# Reading a nanobody interface, mutation by mutation

The target, a peptidase C51 domain-containing protein from Novosphingobium: MLRTALTALAAFASLAALPNVAHARLQCVTYARQVSDVQLSGNARDWWGNAAGTYARGQEPKAGAVLAFRASHSMPYGHVAVVSKVVDARHVMINHANWSRPGMVERGVMAVDVSAAGDWSEVRVWYGPTQSLGMRPSPAFGFIYPHGAPASAAPVTQTAAIELAMVDKAQG

The starting nanobody: QLQLVESGGGLVQAGGSMRLSCAASRNIVDYEMGWHRQAPGKQRELVAKIIGDFAYYADSVKGRFTISRDNTKNTVYLQMNSLKVEDTAVYYCAAEDYSTVTKYWGQGTQVTVSS

A model of the two together, with the target as the first chain:
Amino acid sequence: MLRTALTALAAFASLAALPNVAHARLQCVTYARQVSDVQLSGNARDWWGNAAGTYARGQEPKAGAVLAFRASHSMPYGHVAVVSKVVDARHVMINHANWSRPGMVERGVMAVDVSAAGDWSEVRVWYGPTQSLGMRPSPAFGFIYPHGAPASAAPVTQTAAIELAMVDKAQG
Amino acid sequence: QLQLVESGGGLVQAGGSMRLSCAASRNIVDYEMGWHRQAPGKQRELVAKIIGDFAYYADSVKGRFTISRDNTKNTVYLQMNSLKVEDTAVYYCAAEDYSTVTKYWGQGTQVTVSS
């Protein structure tokens, strides 16, 4: 049974089983659902596509948004992290789990956009075992917004909204 | 080439405070910046690191040392409080480029904590 089912069971009997004493490995998606308003299910690599029609998506960082990573050889199921603070266009602090060590929660660690375009397509993330940003960039989709896209992205949103509207119409 | 120049070292009594500065020869926005130290007879060790405004500290200095940066001055600081004799070392500024992962070192500044 996927650990996402524990959320519903936790509503009925959660007082007896606090996760912080369990030996079960906390997954990035389970943690992201707990600490954000983005309520998606399935593997992290599928959250970007599954957000279509429910949550706005974009390339501008925003506090509370979910940074969604593509599947890769090193992360075949992708990854998700919740933005806790935007430092600037290329630097965010994130809260996430299951990155530096299996099941480990990290709060307020750095993710840096190292893409040429500044579009968060290539991201370096704090990696505890080396006490540094990870040497290889991780490929990412961008941000899933629980409460709408940033207002300051209106000019970029117009271009992106045209492309997203075309994709949505083609799909729908 | 990025050049790093440390300053602010010297002699201080245990329990005292000292602030180190590291001046960079160019903009440091796209660099992971840090301080390392090497005590006599020991290997060089990480003291603190700053990436954007995210700071990481070695356990031995947590709560006593603060790393900060001023990008308008291309300068990184290490505020050292509640100094101990075991903090005696040569302190080195380090930088790592986000794009190339090339690492640069300063020449070091001596900090001596007397009892």

The site lies mostly on the target's strands. It offers hydrophobic side chains, including Val87, Met110, Trp126 and Leu133, alongside polar ones such as Lys85, His91, Gln131 and Ser132. The nanobody meets it chiefly through CDR2, with help from CDR1, CDR3 and the framework. Residues are numbered sequentially along each chain, without an antibody numbering scheme.

All structures and outcomes here are computed rather than measured, and each effect comes from comparing predicted interfaces. Every trial is made on the baseline, meaning the best design so far, and judged against it.

## 1. E32L

Problem: What happens when E32L puts a leucine in place of a CDR1 glutamate?

Solution: Computed binding goes down sharply. In the baseline, the binder's Glu32 forms a hydrogen bond with target Ser132, whereas the variant cannot be placed reliably on the target. Leucine's side chain cannot accept a hydrogen bond, which may explain the loss. The baseline stands.

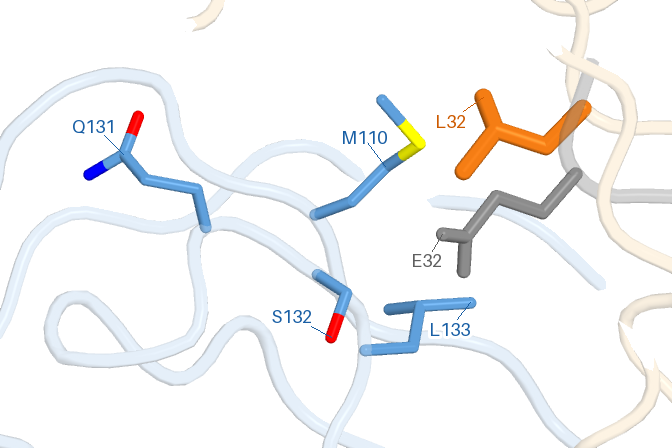
E32L beside target Met110, Gln131, Ser132 and Leu133, with the old side chain gray, the new one orange and target residues blue. Here and below, any dashes link polar atoms that lie close in one sampled model; the discussion ignores those that don't recur across predictions.

## 2. I51L/G52F/D53Y

Problem: How does CDR2 respond to three adjacent mutations, I51L/G52F/D53Y?

Solution: The set is computed to be strongly unfavorable and is dropped. Originally, the binder's Ile51 rests against target Met110, Trp126 and Leu133, its Gly52 grazes target His91 and Met110, and its Asp53 forms a salt bridge with target Lys85. The variant has no dependable pose. Two new aromatic rings might crowd the loop, but this trial cannot assign blame to any one mutation.

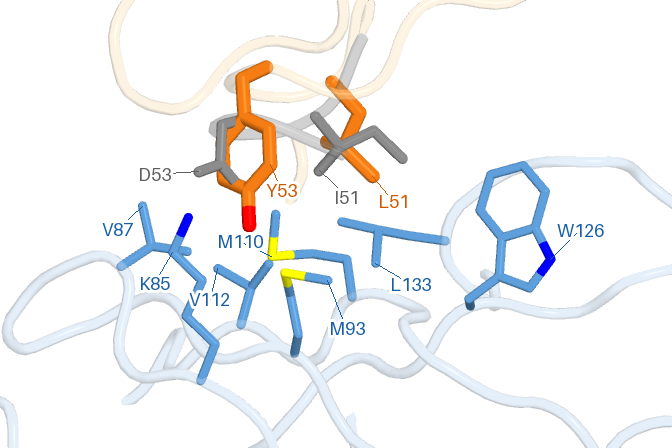
I51L/D53Y with target residues including Lys85, Val87, Met110, Trp126 and Leu133.

## 3. K49N

Problem: K49N makes a CDR2 side chain shorter and neutral. Which way does the prediction move?

Solution: Computed binding goes far down, so the lysine stays. The binder's Lys49 donates a hydrogen bond to the backbone of target Gln131, and with asparagine the docking becomes uncertain. Asparagine can also donate hydrogen bonds, but it probably lacks the reach.

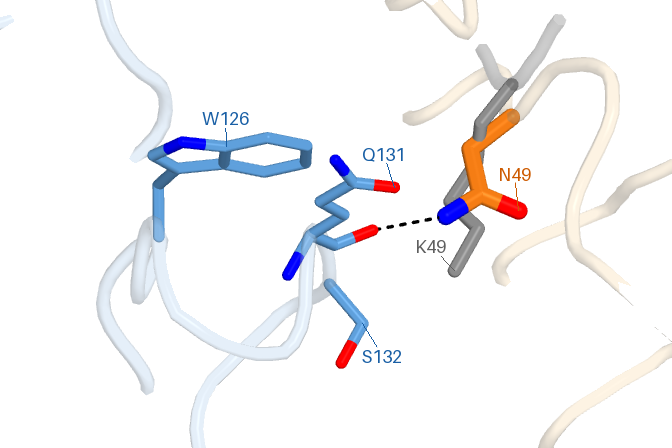
K49N near target Trp126, Gln131 and Ser132.

## 4. D53M

Problem: What follows when D53M exchanges a CDR2 aspartate for a flexible, nonpolar methionine?

Solution: The mutation is computed to be highly unfavorable. The binder's Asp53 pairs with target Lys85 and lies against target Val87, while the methionine variant finds no convincing placement. A plausible reading is that the salt bridge is surrendered with nothing to compensate. The baseline is unchanged.

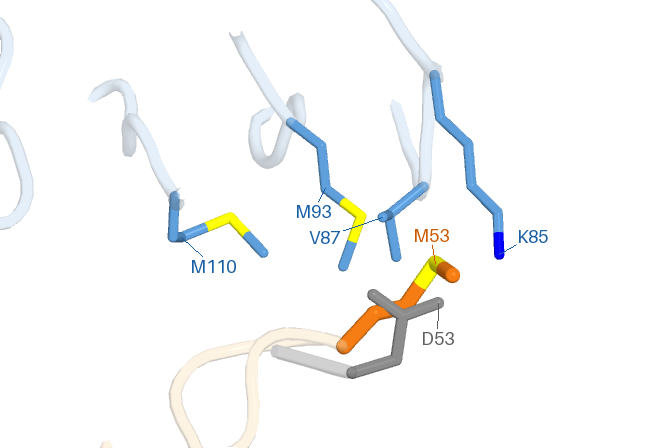
D53M, laid onto the baseline's pose, with target Lys85, Val87, Met93 and Met110.

## 5. E32G

Problem: What is the effect of removing a CDR1 side chain altogether with E32G?

Solution: Computed binding drops steeply, and the glutamate is retained. Glycine cannot reproduce the hydrogen bond from binder Glu32 to target Ser132, and no trustworthy complex emerges. Since both leucine and glycine fare badly, the missing carboxylate is a likelier cause than unwanted bulk.

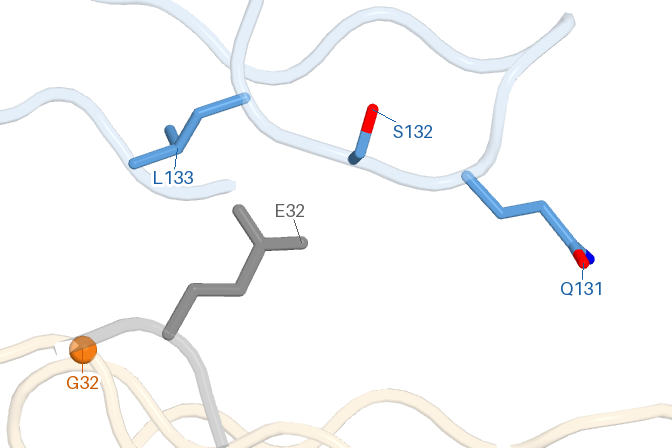
E32G alongside target Gln131, Ser132 and Leu133.

## 6. E96T

Problem: In CDR3, E96T trades a glutamate for a small, neutral threonine. How does the design fare?

Solution: The trade is computed to be very unfavorable and is not kept. The binder's Glu96 only brushes target Ser132, yet the variant has no reliable pose. That faint contact does not explain so large an effect.

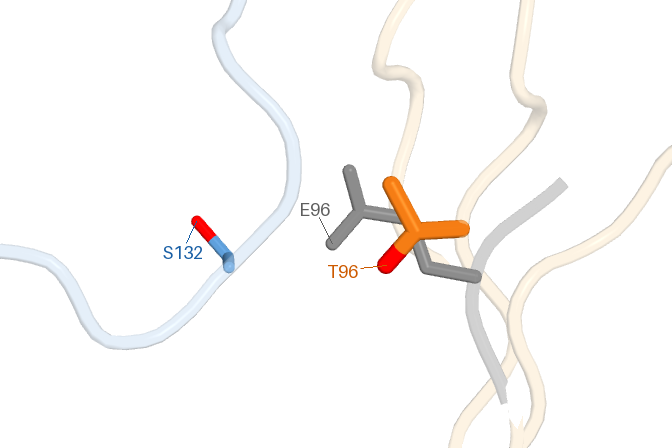
E96T next to target Ser132.

## 7. D53I

Problem: What does a branched, nonpolar side chain do in CDR2 when introduced by D53I?

Solution: Computed binding goes up, and D53I joins the baseline. The salt bridge is gone, but the binder's Ile53 nestles against target Lys85 and Val87 and also reaches target Met93. Lysine's hydrocarbon stem can serve as a packing surface despite its charged tip. Because methionine does poorly here, the gain probably depends on isoleucine's compact shape as well as its hydrophobicity.

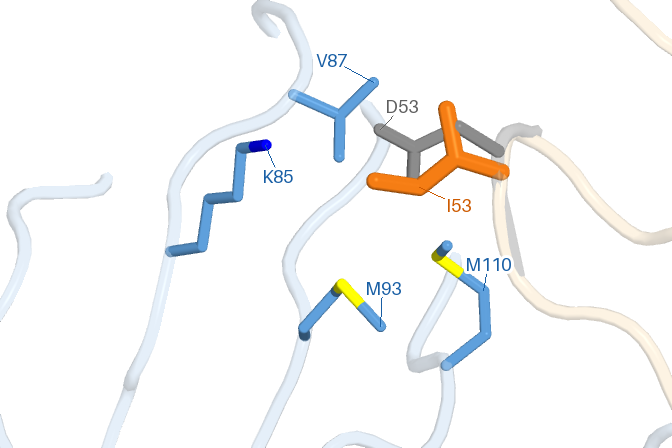
D53I among target Lys85, Val87, Met93 and Met110.

## 8. I51L

Problem: I51L alone swaps a CDR2 residue for its isomer. What is the result?

Solution: Computed binding goes down by a wide margin, so isoleucine remains. The binder's Ile51 fits against target Met110, Trp126 and Leu133, but the leucine variant cannot be docked with confidence. The two side chains match in size, which suggests that this patch is sensitive to where the branch falls. This mutation could have been enough to cause the loss in trial 2.

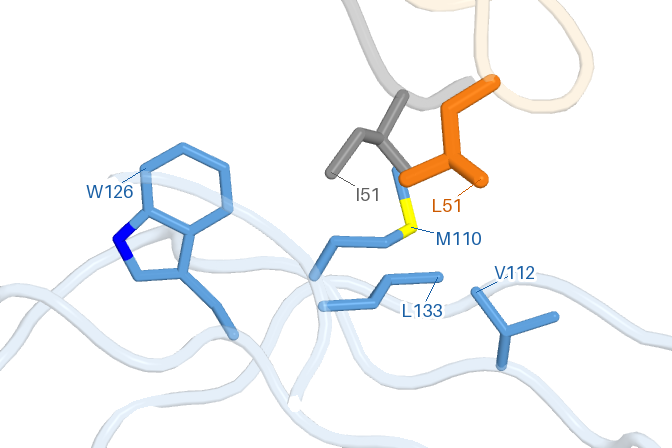
I51L facing target Met110, Val112, Trp126 and Leu133.

## 9. I51L/Y56L/Y98D

Problem: What if that swap is combined with replacing a tyrosine in each of CDR2 and CDR3, as I51L/Y56L/Y98D?

Solution: The combination is computed to be severely unfavorable and is set aside. In the baseline, binder Tyr56 leans on target Trp126 and hydrogen-bonds to target Gln131. Binder Tyr98 hydrogen-bonds to target His91 and covers target Val112 and Leu133. The variant's pose is unresolved. Losing the rings may well hurt, but I51L is damaging alone, so their share is unknown.

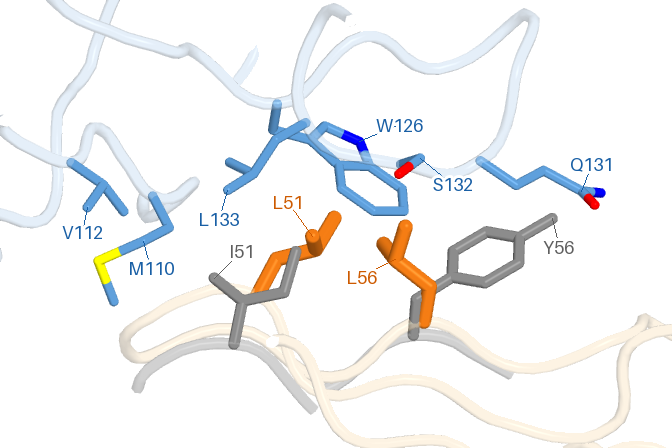
I51L/Y56L, laid onto the baseline's pose, with target residues including Met110, Trp126, Gln131 and Leu133.

## 10. E32S

Problem: How does a small polar residue perform in CDR1, as in E32S?

Solution: Computed binding falls heavily, leaving the baseline as it is. The binder's Glu32 now hydrogen-bonds to both target Ser132 and the backbone of target Leu133, while serine yields no credible docking. Polarity alone seems insufficient without glutamate's length or charge.

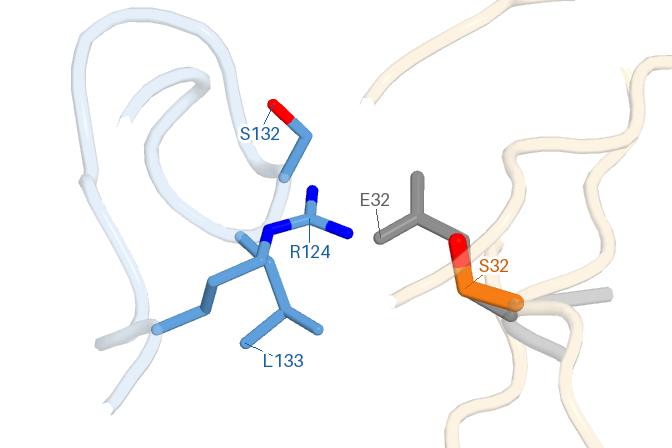
E32S with target Arg124, Ser132 and Leu133.

## 11. D97E/S99R/V101G

Problem: D97E/S99R/V101G lengthens an acid, adds a positive charge and removes a side chain, all in CDR3. What is the net effect?

Solution: The set is computed to be favorable, and all three mutations are carried forward. Binder positions 97 and 101 still only skim target Arg124, and the latter loses a faint contact with target Met135. The binder's new Arg99 just reaches target Val114, which binder Tyr98 now also lies against. These modest shifts do not show which mutation is responsible.

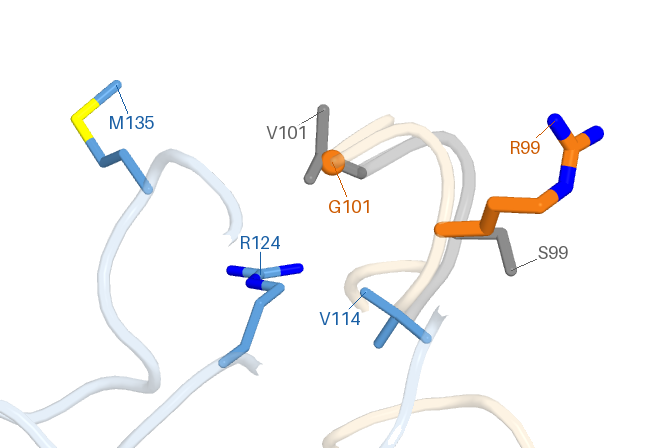
S99R/V101G near target Val114, Arg124 and Met135.

## 12. F54L

Problem: What happens when F54L turns an aromatic CDR2 side chain into an aliphatic one?

Solution: Computed binding goes down greatly, and the mutation is discarded. The binder's Phe54 spans target Met93, Val109, Met110 and Trp126, of which leucine keeps only the last two. Elsewhere, binder Glu32 and Lys49 lose their hydrogen bonds to target Ser132, and binder Tyr98 leaves target Val114. The broad ring may help seat the whole nanobody.

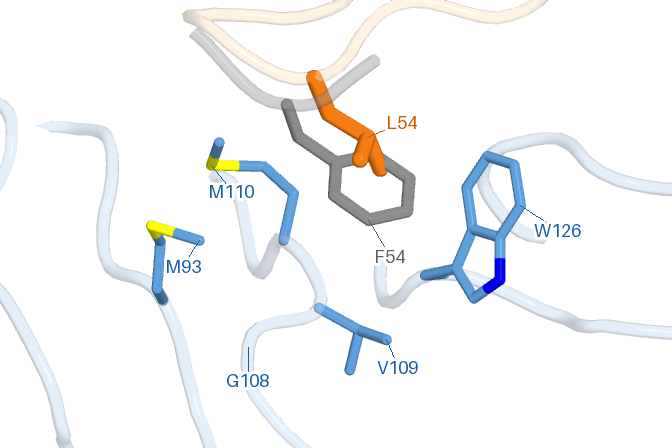
F54L against target Met93, Gly108, Val109, Met110 and Trp126.

## 13. E97D

Problem: E97D returns a CDR3 position to the shorter acid. How does it compare?

Solution: Computed binding is essentially unchanged, and the baseline keeps Glu97. Either acid makes only marginal contact with target Arg124. The variant loses the hydrogen bond from binder Lys49 to target Ser132 and the contact between binder Tyr98 and target Val114, at no evident cost. D97E therefore seems to have contributed little in trial 11.

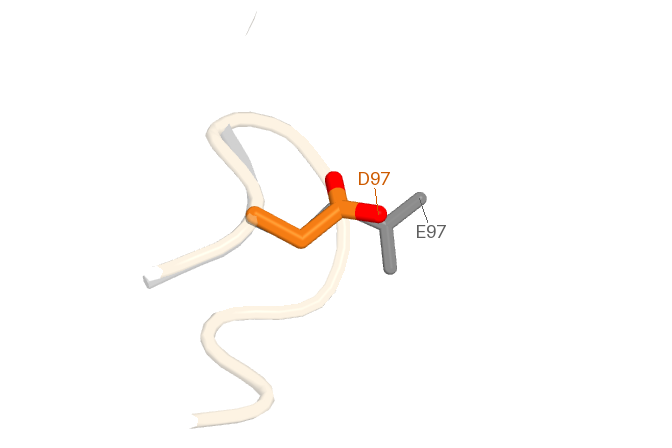
E97D, with no target residue close enough to be drawn.

## 14. G101V

Problem: What comes of putting valine back into CDR3 with G101V?

Solution: Computed binding goes up, making this variant the baseline. The binder's Gly101 merely grazes target Arg124, whereas valine settles against target Met135, a suitable nonpolar partner. That gain apparently outweighs the lost contact between binder Tyr98 and target Val114. Together with trial 13, this points to S99R as the likely source of the gain in trial 11.

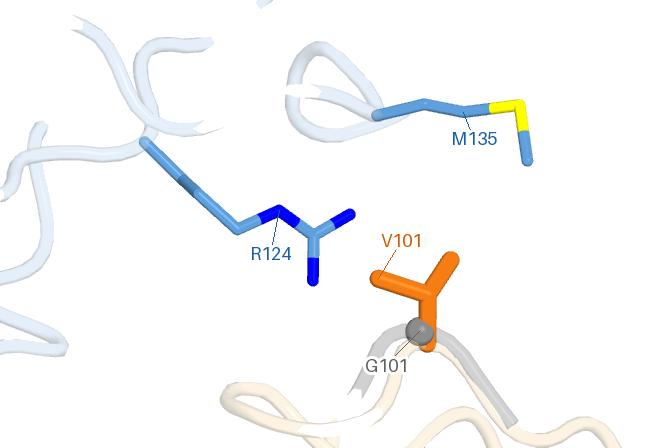
G101V beside target Arg124 and Met135.

## 15. Y56F

Problem: Y56F keeps a CDR2 ring and removes its hydroxyl. What does the prediction say?

Solution: The mutation is computed to be strongly unfavorable, so tyrosine stays. The binder's Phe56 still contacts target Trp126 and Gln131, but the hydrogen bond to the latter disappears. Binder Glu32 also loses its bond to target Ser132, and framework Leu46 parts from target Gln131. The hydroxyl probably helps align this region of the interface.

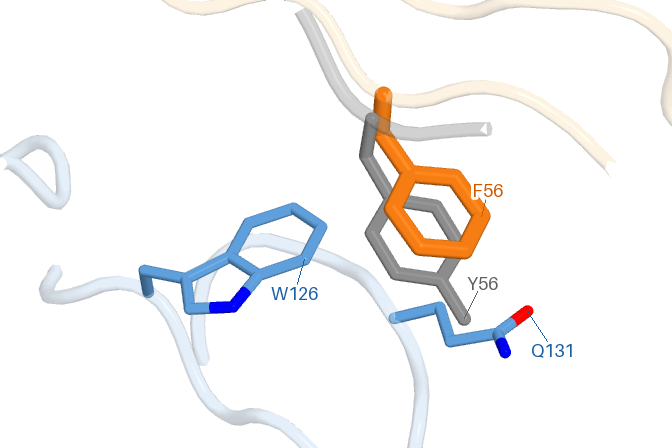
Y56F next to target Trp126 and Gln131.

## 16. F54L

Problem: How does F54L behave in CDR2 now that the baseline carries Val101?

Solution: Computed binding goes down, though less steeply than in trial 12, and phenylalanine is kept. This time the binder's Leu54 holds target Met93, Val109 and Met110 but misses Trp126. Hydrogen bonds from binder Glu32 to target Ser132 and from binder Tyr56 to target Gln131 vanish, as does the contact of framework Leu46 with that glutamine. In both backgrounds, leucine appears too small to cover the whole patch.

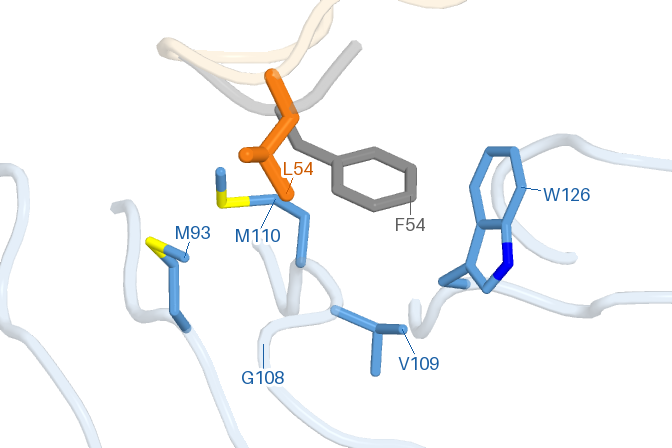
F54L with target Met93, Gly108, Val109, Met110 and Trp126.

## What this target wants from a binder

The best design overall comes from trial 14: QLQLVESGGGLVQAGGSMRLSCAASRNIVDYEMGWHRQAPGKQRELVAKIIGIFAYYADSVKGRFTISRDNTKNTVYLQMNSLKVEDTAVYYCAAEEYRTVTKYWGQGTQVTVSS

It differs from the start by D53I/D97E/S99R. Its computed binding is far higher, and its interface is predicted with confidence.

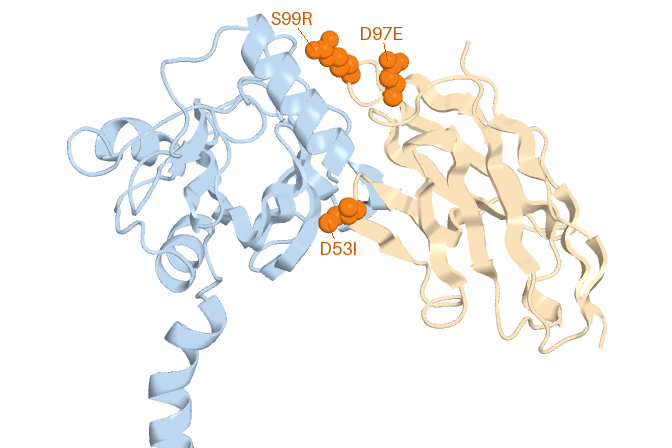
The whole final complex, with the target pale blue, the binder pale orange and the side chains changed by D53I/D97E/S99R as orange spheres.

The predictions favor a closely fitted hydrophobic core in the binder's CDR2: isoleucine at 51 against target Met110, Trp126 and Leu133, isoleucine at 53 against target Lys85, Val87 and Met93, and phenylalanine at 54 stretching from target Met93 to Trp126.

Around that core, they favor polar side chains with enough reach. The binder's Glu32, Lys49 and Tyr56 together hydrogen-bond to the target's Gln131 to Leu133 segment.

In CDR3, the preferred binder keeps Glu96, which in the final model forms a salt bridge with target Arg124, along with Tyr98 at target His91 and Val101 on target Met135. Its Arg99 lies against target Val114 and Ala116, despite the nearby positive charge of target Arg90. Binder position 97 accepts either acid.

The predictions argue against shortening the binder's polar side chains at 32, 49 and 96, removing the hydroxyl at 56, or leaving glycine at 101. They also discourage treating hydrophobic residues as interchangeable, since leucine at 51 or 54 and methionine at 53 all lower computed binding.